# Reading a Binder Against a Helix-Turn-Helix Target, One Replacement at a Time

Our target is a helix-turn-helix DNA-binding domain protein, and the sequence shown may be one domain of it. Proteins of this family typically use such a domain to recognize DNA.

Target sequence: MSIGEEVAMLDIVTGEPTDAGYDAADAIELWLENHPGKHTPSRIARGVHIDTSQARAILCWLDEHVYVAATGNGCWRRYGARR

The binder is a minibinder of 94 residues, a small helical protein.

Starting binder sequence: MKLSHAEQVKRLVEEFTERMQELERQGTRAAARELLRAKFRTAARIKRIIEEAARELEARGASPEEIARGVASMLGDQWVMLRETHRVLRRLAA

Predicted complex (target, then binder):
């Protein structure tokens, strides 16, 4: 499904990604590996063909649950979020 | 015997790698979906261990630079695991 607005990225009850959310997370990681530097959520969303709101939801989830913040300038800088 | 944070991460990566190889042998769409979920769930477990190690270093007075060095090996292990698993997922999707 290329139009993601109708498909939830995160499960409302658990807060975990849905199947579509996990697909988006994987696509975003690949896109970021292939596009060094900082990127806005809007640019990332275009790159993986989802809505900006969907990209933000998944990026926030990755930042909270997968990426390590304690080491400073880690991988979250790849998508243009705060350092 | 109590495992260090680094040993805990290596153990998680080893357990995940064995699961990944099993799911790759199954080769089904369901196995690929389970592998994708397992990848991120394992990465999340590793993140929690890294953050606990970082908190312990901080409590002992380590600077941000010392903390970064102290957890670097575990960060590398997480990153390699994520990259390697992405390659397997692409093969399963082919």
């Amino acid at each position: 499904m290329s139009i993601g607005e109708e498909v939830a990225m995160l499960d409302i009850v658990t807060g975990e990604p849905t199947d579509a959310g996990y697909d988006a997370a994987d696509a975003i990681e690949l896109w970021l590996e292939n596009h060094p530097g900082k990127h806005t959520p809007s640019r990332i969303a275009r790159g993986v063909h989802i809505d900006t709101s969907q990209a933000r939801a998944i990026l926030c989830w990755l930042d909270e649950h997968v990426y390590v913040a304690a080491t400073g300038n880690g991988c979250w800088r790849r998508y243009g979020a705060r350092r | 015997m109590k495992l260090s944070h680094a040993e805990q991460v290596k153990r998680l990566v080893e357990e995940f790698t064995e699961r990944m190889q099993e799911l790759e042998r199954q080769g089904t769409r369901a196995a690929a979906r389970e592998l994708l979920r397992a990848k991120f769930r394992t990465a999340a477990r590793i993140k929690r261990i890294i953050e606990e190690a970082a908190r312990e270093l901080e409590a002992r007075g380590a600077s941000p630079e010392e903390i970064a060095r102290g957890v670097a090996s575990m960060l590398g292990d997480q990153w390699v695991m994520l990259r390697e698993t992405h390659r397997v997922l692409r093969r399963l999707a082919a």

Look first at the target's site. One helix offers a row of acids, D19, D23, D26, E29 and E33, with Y22, A25 and L30 among them. A second stretch, W61 to H65, leads into a loop containing V66, Y67 and V68. R78 and Y79 lie nearby. So the surface mixes negative charge, greasy and aromatic patches, and exposed backbone.

The starting binder meets it mainly with helix 2. R33, R37, K39 and R41 form salt bridges with target acids, F40 sits among Y22, A25, D26, E29, W61 and L62, and K47 hydrogen-bonds to the target backbone at D63, E64 and Y67. Helix 3 adds L75, Q78, R83 and H86.

One caution: these structures are computer models, and the binding effects are predictions scored from them, not laboratory measurements.

## 1. K39F, F40Q, K47P

The first candidate carries three replacements in helix 2: K39F, F40Q and K47P. It is predicted to bind far more weakly than the starting design, which remains the running best.

Before the change, K39 pairs with target D26 and E29, F40 fills the greasy patch, and K47 holds the backbone near D63. Afterwards the model cannot place the complex reliably, so there are no new contacts to trust. Losing a charge, an aromatic ring and a hydrogen-bonding side chain together plausibly hurts, but we cannot divide the blame.

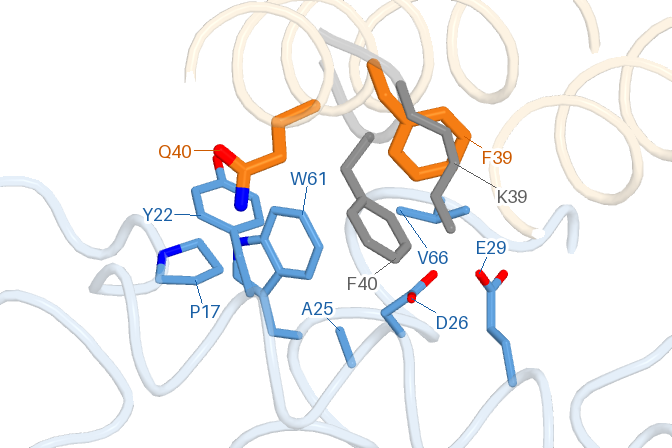
F40Q and K39F laid onto the earlier design's pose, with old side chains gray, new ones orange and target residues, including Y22, D26, E29 and W61, blue. Dashes in these pictures mark polar contacts in a single prediction; the text goes by what most predictions agree on, which may be fewer bonds.

## 2. E51S

Now a single replacement, E51S, further along helix 2. The prediction is weaker binding, and the running best does not change.

E51 makes only marginal contact with target V68 and A69, and S51 makes none that lasts. The larger loss is elsewhere: the binder's R33 gives up its salt bridge, hydrogen bond and close contact at D19. Losing that charge pairing may explain the drop, though the contacts don't show how a change at 51 reaches position 33.

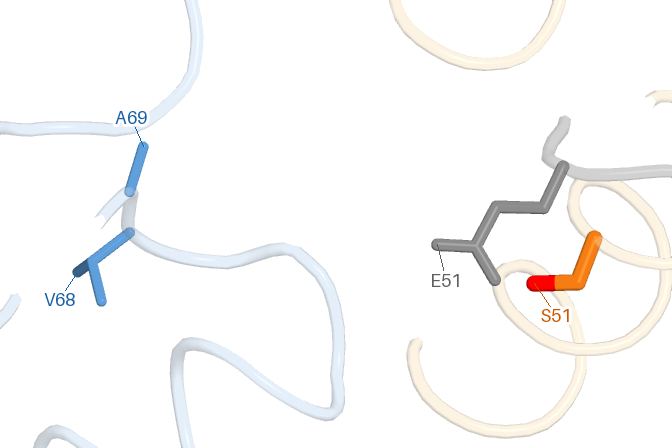
E51S beside target residues V68 and A69.

## 3. A44S

Next is A44S, on helix 2 between F40 and K47. This candidate is predicted to bind more tightly, and it becomes the running best.

A44 only grazes target H65. S44 uses its side chain to hydrogen-bond to the backbone of H65. The likely reason is simple: a small polar group gives the exposed backbone a partner that alanine cannot.

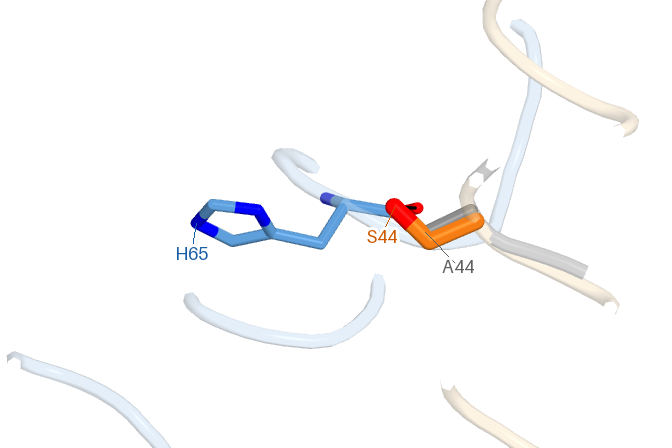
A44S beside target residue H65.

## 4. R33K, W79Y, L89N

Three replacements arrive together: R33K in helix 2, with W79Y and L89N in helix 3. Again tighter binding is predicted, and all three carry forward in the new running best.

K33 keeps the salt bridge with target D19 but loses the one with D23 and the hydrogen bond to D19's backbone. W79 had no lasting contact, whereas Y79 hydrogen-bonds to target E33 and rests against it. N89, like L89 before it, stays at the margin near D26. The new polar contact at Y79 is a plausible source of the gain, but nothing here isolates it.

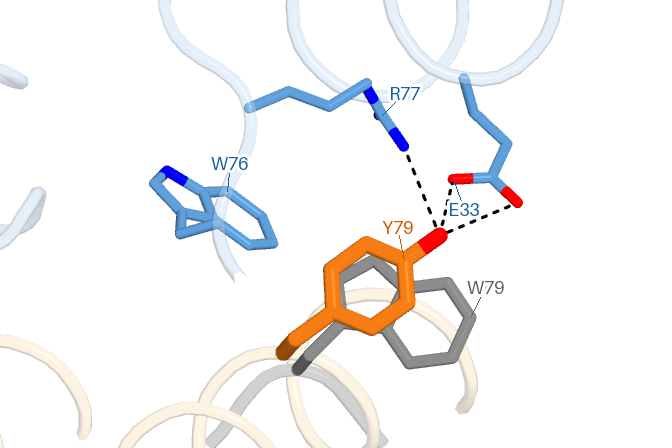
W79Y beside target residues E33, W76 and R77.

## 5. K33E, A43K

This candidate pairs K33E with A43K, both in helix 2. It is predicted to bind far more weakly, so neither replacement is kept.

K33 had its salt bridge with target D19; E33 on the binder has no lasting contact. A43 brushed H65 and V66, and K43 loses even that. The binder also shifts on the target, L36 leaves Y22, and K47 loses D63's backbone and E64. Placing a negative charge near target acids probably invites repulsion, though A43K may contribute too.

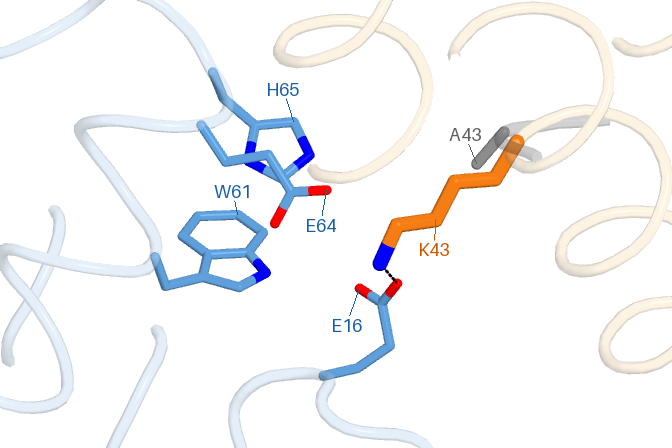
A43K, with the old binder laid onto the new pose, near target residues E16, W61, E64 and H65.

## 6. V13G, L75K, H86A

Here we have V13G in helix 1, plus L75K and H86A in helix 3. The modelled binding is far weaker, and the running best stands.

Position 13 has no lasting target contact before or after. K75 gains only a marginal touch on target Y79. The visible loss is at 86, where the histidine had hydrogen-bonded to D26 and rested against D26 and L30, while A86 reaches nothing. Removing that polar ring is a reasonable suspect, but the other two replacements are not cleared.

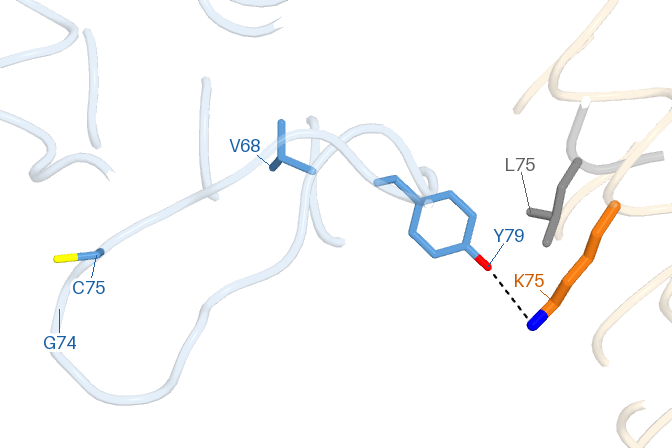
L75K beside target residues V68, G74, C75 and Y79.

## 7. F40A

One replacement this time, F40A, in the middle of helix 2. Predicted binding falls far below the running best, which is retained.

In the running best, F40 lies against target Y22, A25, D26, W61, L62 and V66. With alanine there, the model no longer gives a dependable placement. Because this change stands alone, the inference is cleaner: a small methyl group probably cannot fill the space of a large aromatic ring.

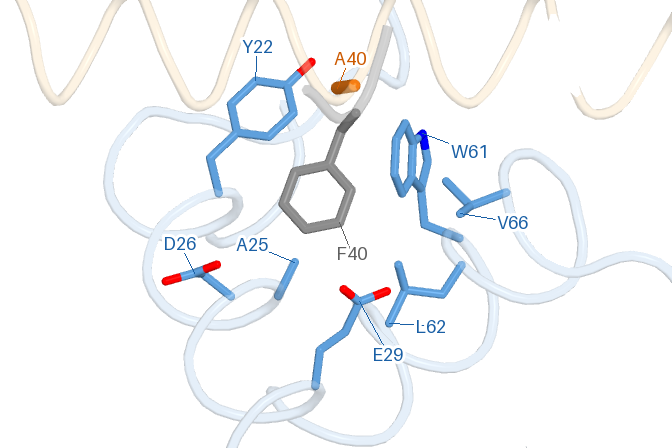
F40A laid onto the earlier design's pose, with target residues including Y22, A25, W61, L62 and V66.

## 8. Q78L, Y79K

Two neighbors in helix 3 change: Q78L and Y79K. The computed result is far weaker binding, and we return to the running best.

The binder's Q78 had only a slight contact with target V66, and L78 has none that persists. Y79 loses its hydrogen bond to target E33, and K79 ends up near target R78, positive beside positive. R83 also leaves E33, while S44 gains a hydrogen bond to H65. Repulsion at position 79 is the likeliest cost, with the share of Q78L unknown.

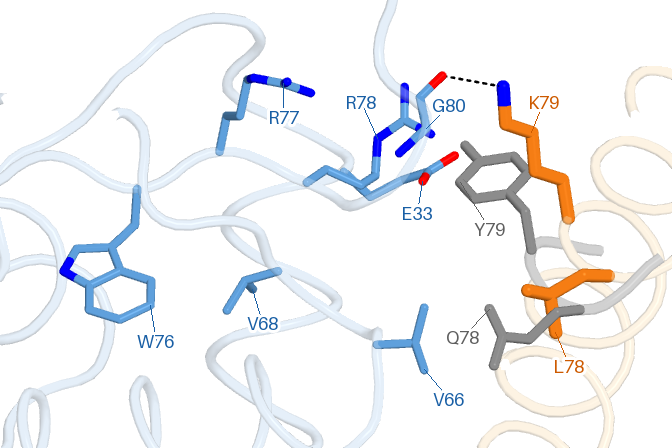
Y79K and Q78L beside target residues including E33, V66, R77 and R78.

## 9. I50F, A68N

This candidate combines I50F in helix 2 with A68N in helix 3. It is predicted to bind more weakly, and the running best holds.

Yet the contact list grows. F50 settles against target Y67, where I50 had no stable partner. A43 now meets V66, and L75 meets Y79. N68, like A68, has no lasting contact. The contacts simply do not explain this result, a useful reminder that more touching need not mean a better prediction.

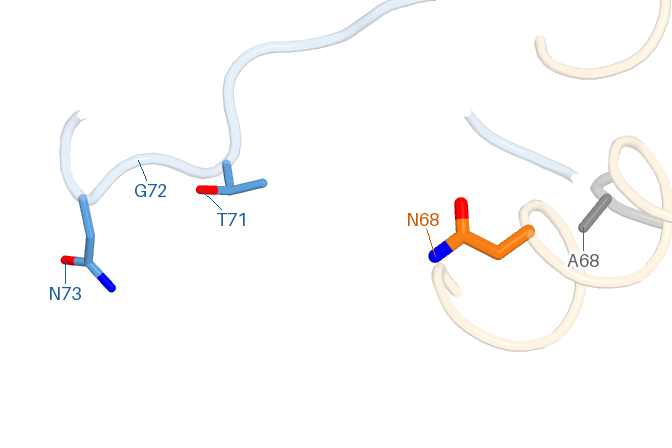
A68N beside target residues T71, G72 and N73.

## 10. K39R, A43L, Y79W

The replacements are K39R and A43L in helix 2 and Y79W in helix 3. Together they are expected to bind far more weakly, leaving the running best in place.

The old contacts are K39's salt bridges with target D26 and E29, A43's light touch on H65 and V66, and Y79's hydrogen bond to E33. The new interface is not modelled with confidence, so we cannot say which survive. K39R even preserves the positive charge. With three changes at once, the cause stays open.

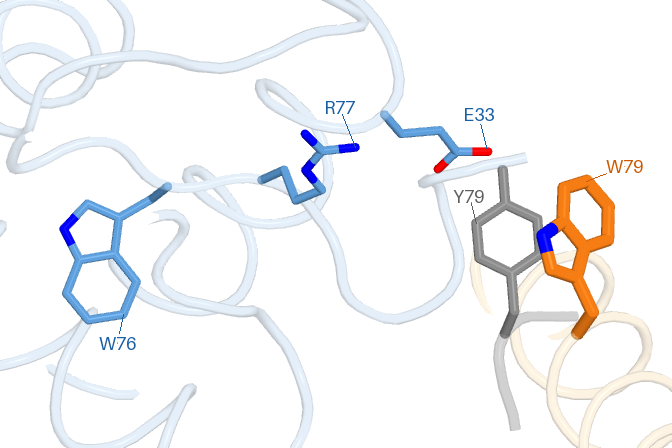
Y79W beside target residues E33, W76 and R77.

## 11. L75D

A lone replacement follows, L75D, in helix 3. Weaker binding is predicted, and L75 stays in the running best.

L75 has no lasting contact in this version of the binder. D75 does lie against target Y79, and elsewhere H86 gains a hydrogen bond to E29. Neither change looks harmful on paper, so the contacts leave the drop unexplained.

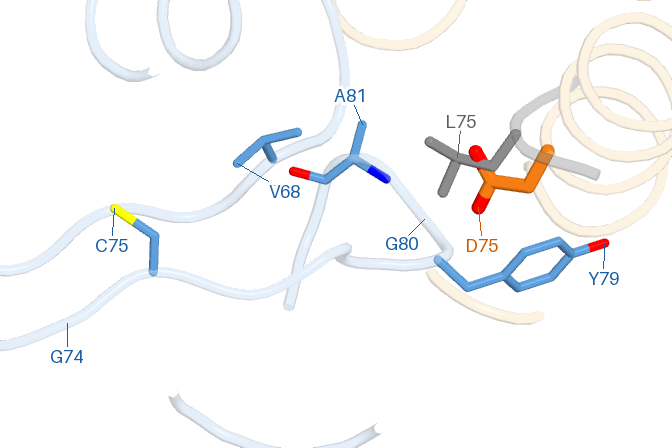
L75D beside target residues including V68, C75, Y79 and G80.

## 12. G76M

Right next door in helix 3 comes G76M. By prediction it binds far more weakly, and the glycine remains.

Neither G76 nor M76 has a stable target contact. What changes is nearby: R83 no longer rests against target E33. A long side chain replacing no side chain at all may disturb this region through sheer size, but that is an inference from a single lost contact.

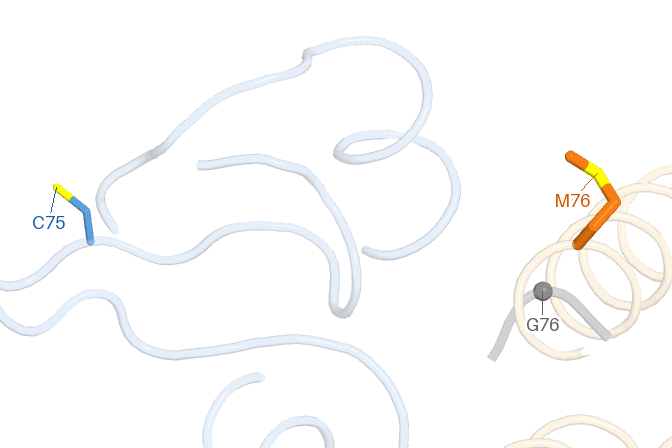
G76M beside target residue C75.

## 13. K47I, Y79R

We now pair K47I in helix 2 with Y79R in helix 3. The pair is predicted to bind far more weakly, so the running best keeps K47 and Y79.

K47 had hydrogen-bonded to the backbone of target D63 and lain along E64, H65, V66 and Y67. I47 keeps V66 and Y67 and adds Y79, but a greasy side chain cannot replace the hydrogen bond. Meanwhile R79 loses Y79's partner E33 and sits near target R78, another like-charge pair. Either change could be costly, and this candidate cannot separate them.

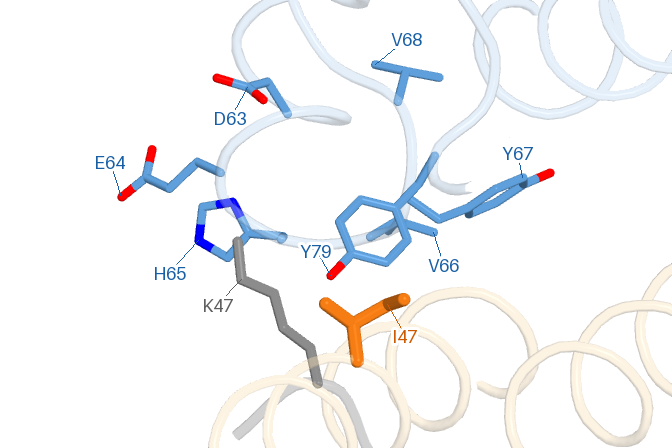
K47I beside target residues D63, E64, H65, V66, Y67, V68 and Y79.

## 14. L36I, I67N

This candidate brings L36I in helix 2 and I67N in helix 3. It is predicted to bind far more tightly, and both replacements enter the running best.

The contacts say remarkably little about why. I36 touches the same target residues as L36, namely Y22 and D26. Position 67 has no lasting contact either way, and L82 actually loses its contact with E29. We should record the large gain, admit that it is unexplained, and credit the pair rather than either member.

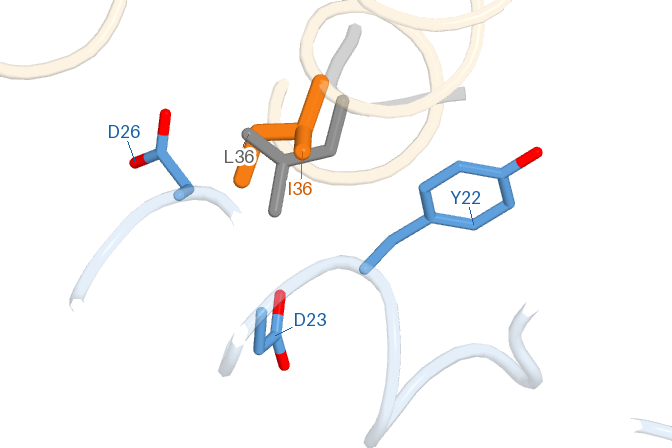
L36I beside target residues Y22, D23 and D26.

## 15. K47Q

Back to helix 2 with one replacement, K47Q. Far weaker binding is predicted, and the lysine stays.

K47 hydrogen-bonds to the backbone of target D63 and E64 and lies against H65, V66 and Y67. Q47 retains only H65. The binder shifts, F40 loses V66, and S44 loses its hydrogen bond to H65's backbone. Glutamine is polar but shorter and uncharged, which probably leaves it a poor substitute here.

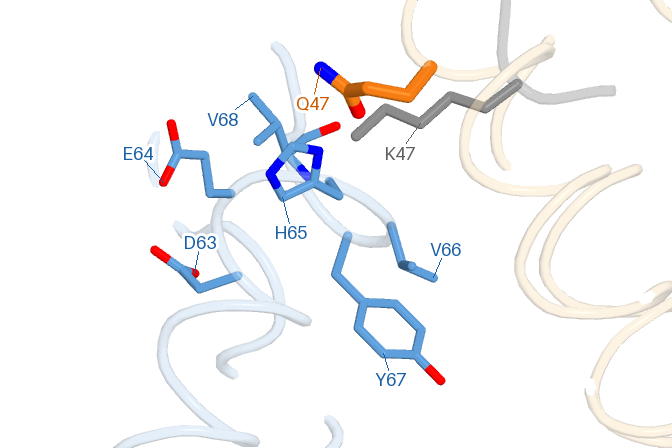
K47Q beside target residues D63, E64, H65, V66, Y67 and V68.

## 16. K47M, L75W

The same helix 2 position changes again, K47M, now alongside L75W in helix 3. The candidate is predicted to bind far more weakly and is set aside.

M47 lies against target Y79 but makes none of lysine's backbone hydrogen bonds. L75 had rested on Y67; W75 only skims Y79. The binder moves, F40 and A43 pick up Y67, but K33 loses its salt bridge with D23 and F40 loses V66. Methionine's lack of a hydrogen-bonding group fits the decline, though L75W may share in it.

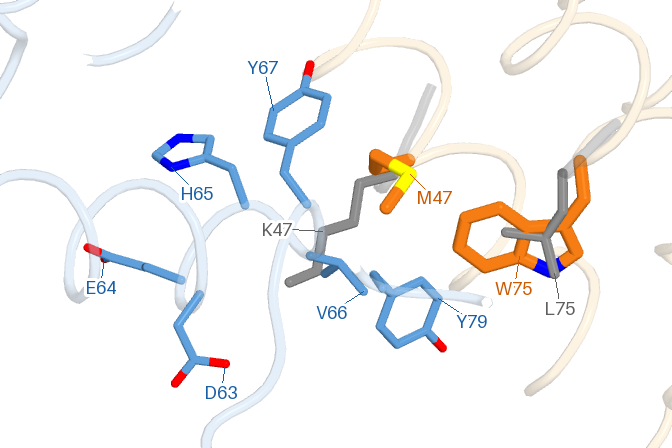
K47M and L75W beside target residues D63, E64, H65, V66, Y67 and Y79.

## 17. L82Y

In helix 3, L82Y is the only replacement. Its predicted binding is far weaker than that of the running best, which keeps L82.

L82 makes slight contacts with target E29, Y67, V68 and R78. Y82 makes no stable ones. Tyrosine is bulkier and more polar than leucine, so it may fit this spot poorly, even though the contacts lost were modest.

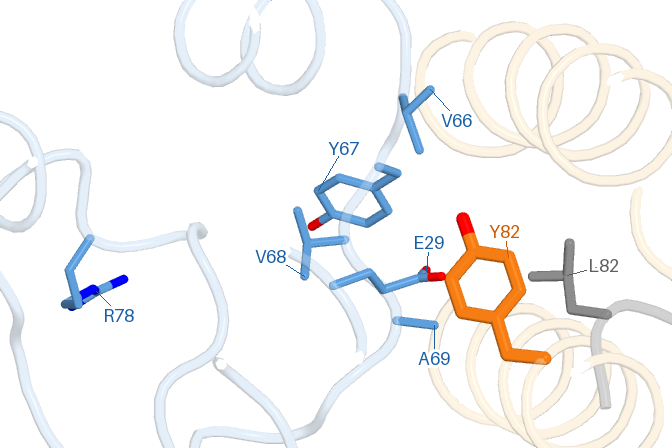
L82Y beside target residues including E29, Y67, V68 and R78.

## 18. I36L, K39H, F40M

Three helix 2 replacements come together: I36L, K39H and F40M. They are predicted to bind far more weakly, and the running best is unchanged.

I36 had touched target Y22 and D26, K39 had bridged D26 and E29, and F40 had filled the patch from Y22 to V66. None of the new side chains can be placed with confidence. Methionine is greasy but not aromatic, so F40M is a reasonable suspect, with K39H and I36L unresolved beside it.

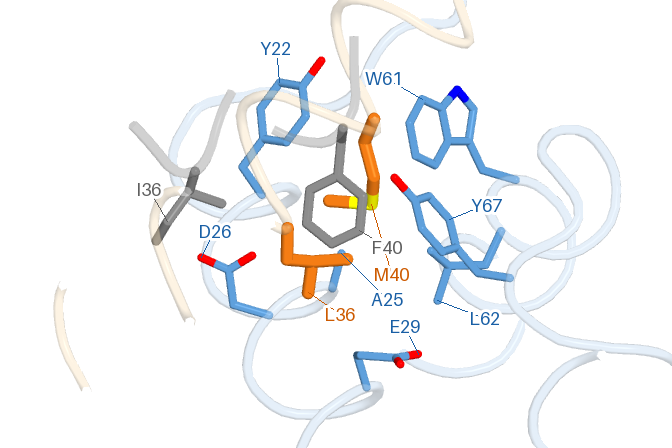
F40M and I36L beside target residues including Y22, D26, E29, W61 and L62.

## The design we end with

The overall best is the candidate that introduced L36I and I67N, built on A44S, R33K, W79Y and L89N. It is predicted to bind far more tightly than the starting design, and its interface is modelled with confidence.

Final binder sequence: MKLSHAEQVKRLVEEFTERMQELERQGTRAAAKELIRAKFRTASRIKRIIEEAARELEARGASPEENARGVASMLGDQYVMLRETHRVNRRLAA

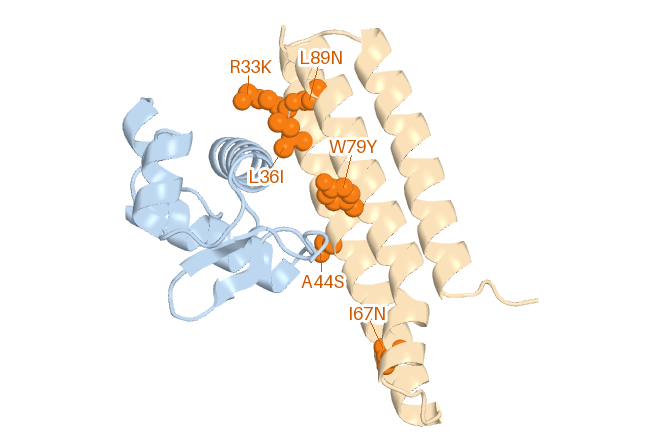
The whole final complex, with the target pale blue, the binder pale orange, and side chains that differ from the start shown as orange spheres.

## What this target wants from a binder

The predictions favor a helix that matches the target's mixed surface. At its center, position 40 wants a large aromatic side chain: alanine alone fails there, and glutamine and methionine fail in company.

Position 47 wants lysine, which reaches the backbone at D63 and E64. Glutamine alone is predicted to be much weaker; proline, isoleucine and methionine also lose, each alongside other changes. At 44, a small polar serine is favored for its hydrogen bond to H65's backbone.

Facing the target's acids, positive side chains at 33, 37, 39 and 41 make sense. Reversing the charge at 33 coincides with a large loss, though not in isolation. Position 39 was never tested alone, so its lysine is a sensible choice rather than a proven need.

On helix 3, tyrosine at 79 suits E33, while lysine or arginine there sits too near target R78. Keep leucine at 82 and glycine at 76, and prefer leucine to aspartate at 75. Histidine at 86 looks useful, but its removal was tested only in a group.

Finally, keep some humility about 36 and 67: isoleucine and asparagine came with a large predicted gain that the contacts do not explain. Avoid misplaced charge, avoid shrinking the central aromatic, and don't judge a replacement by its number of contacts alone.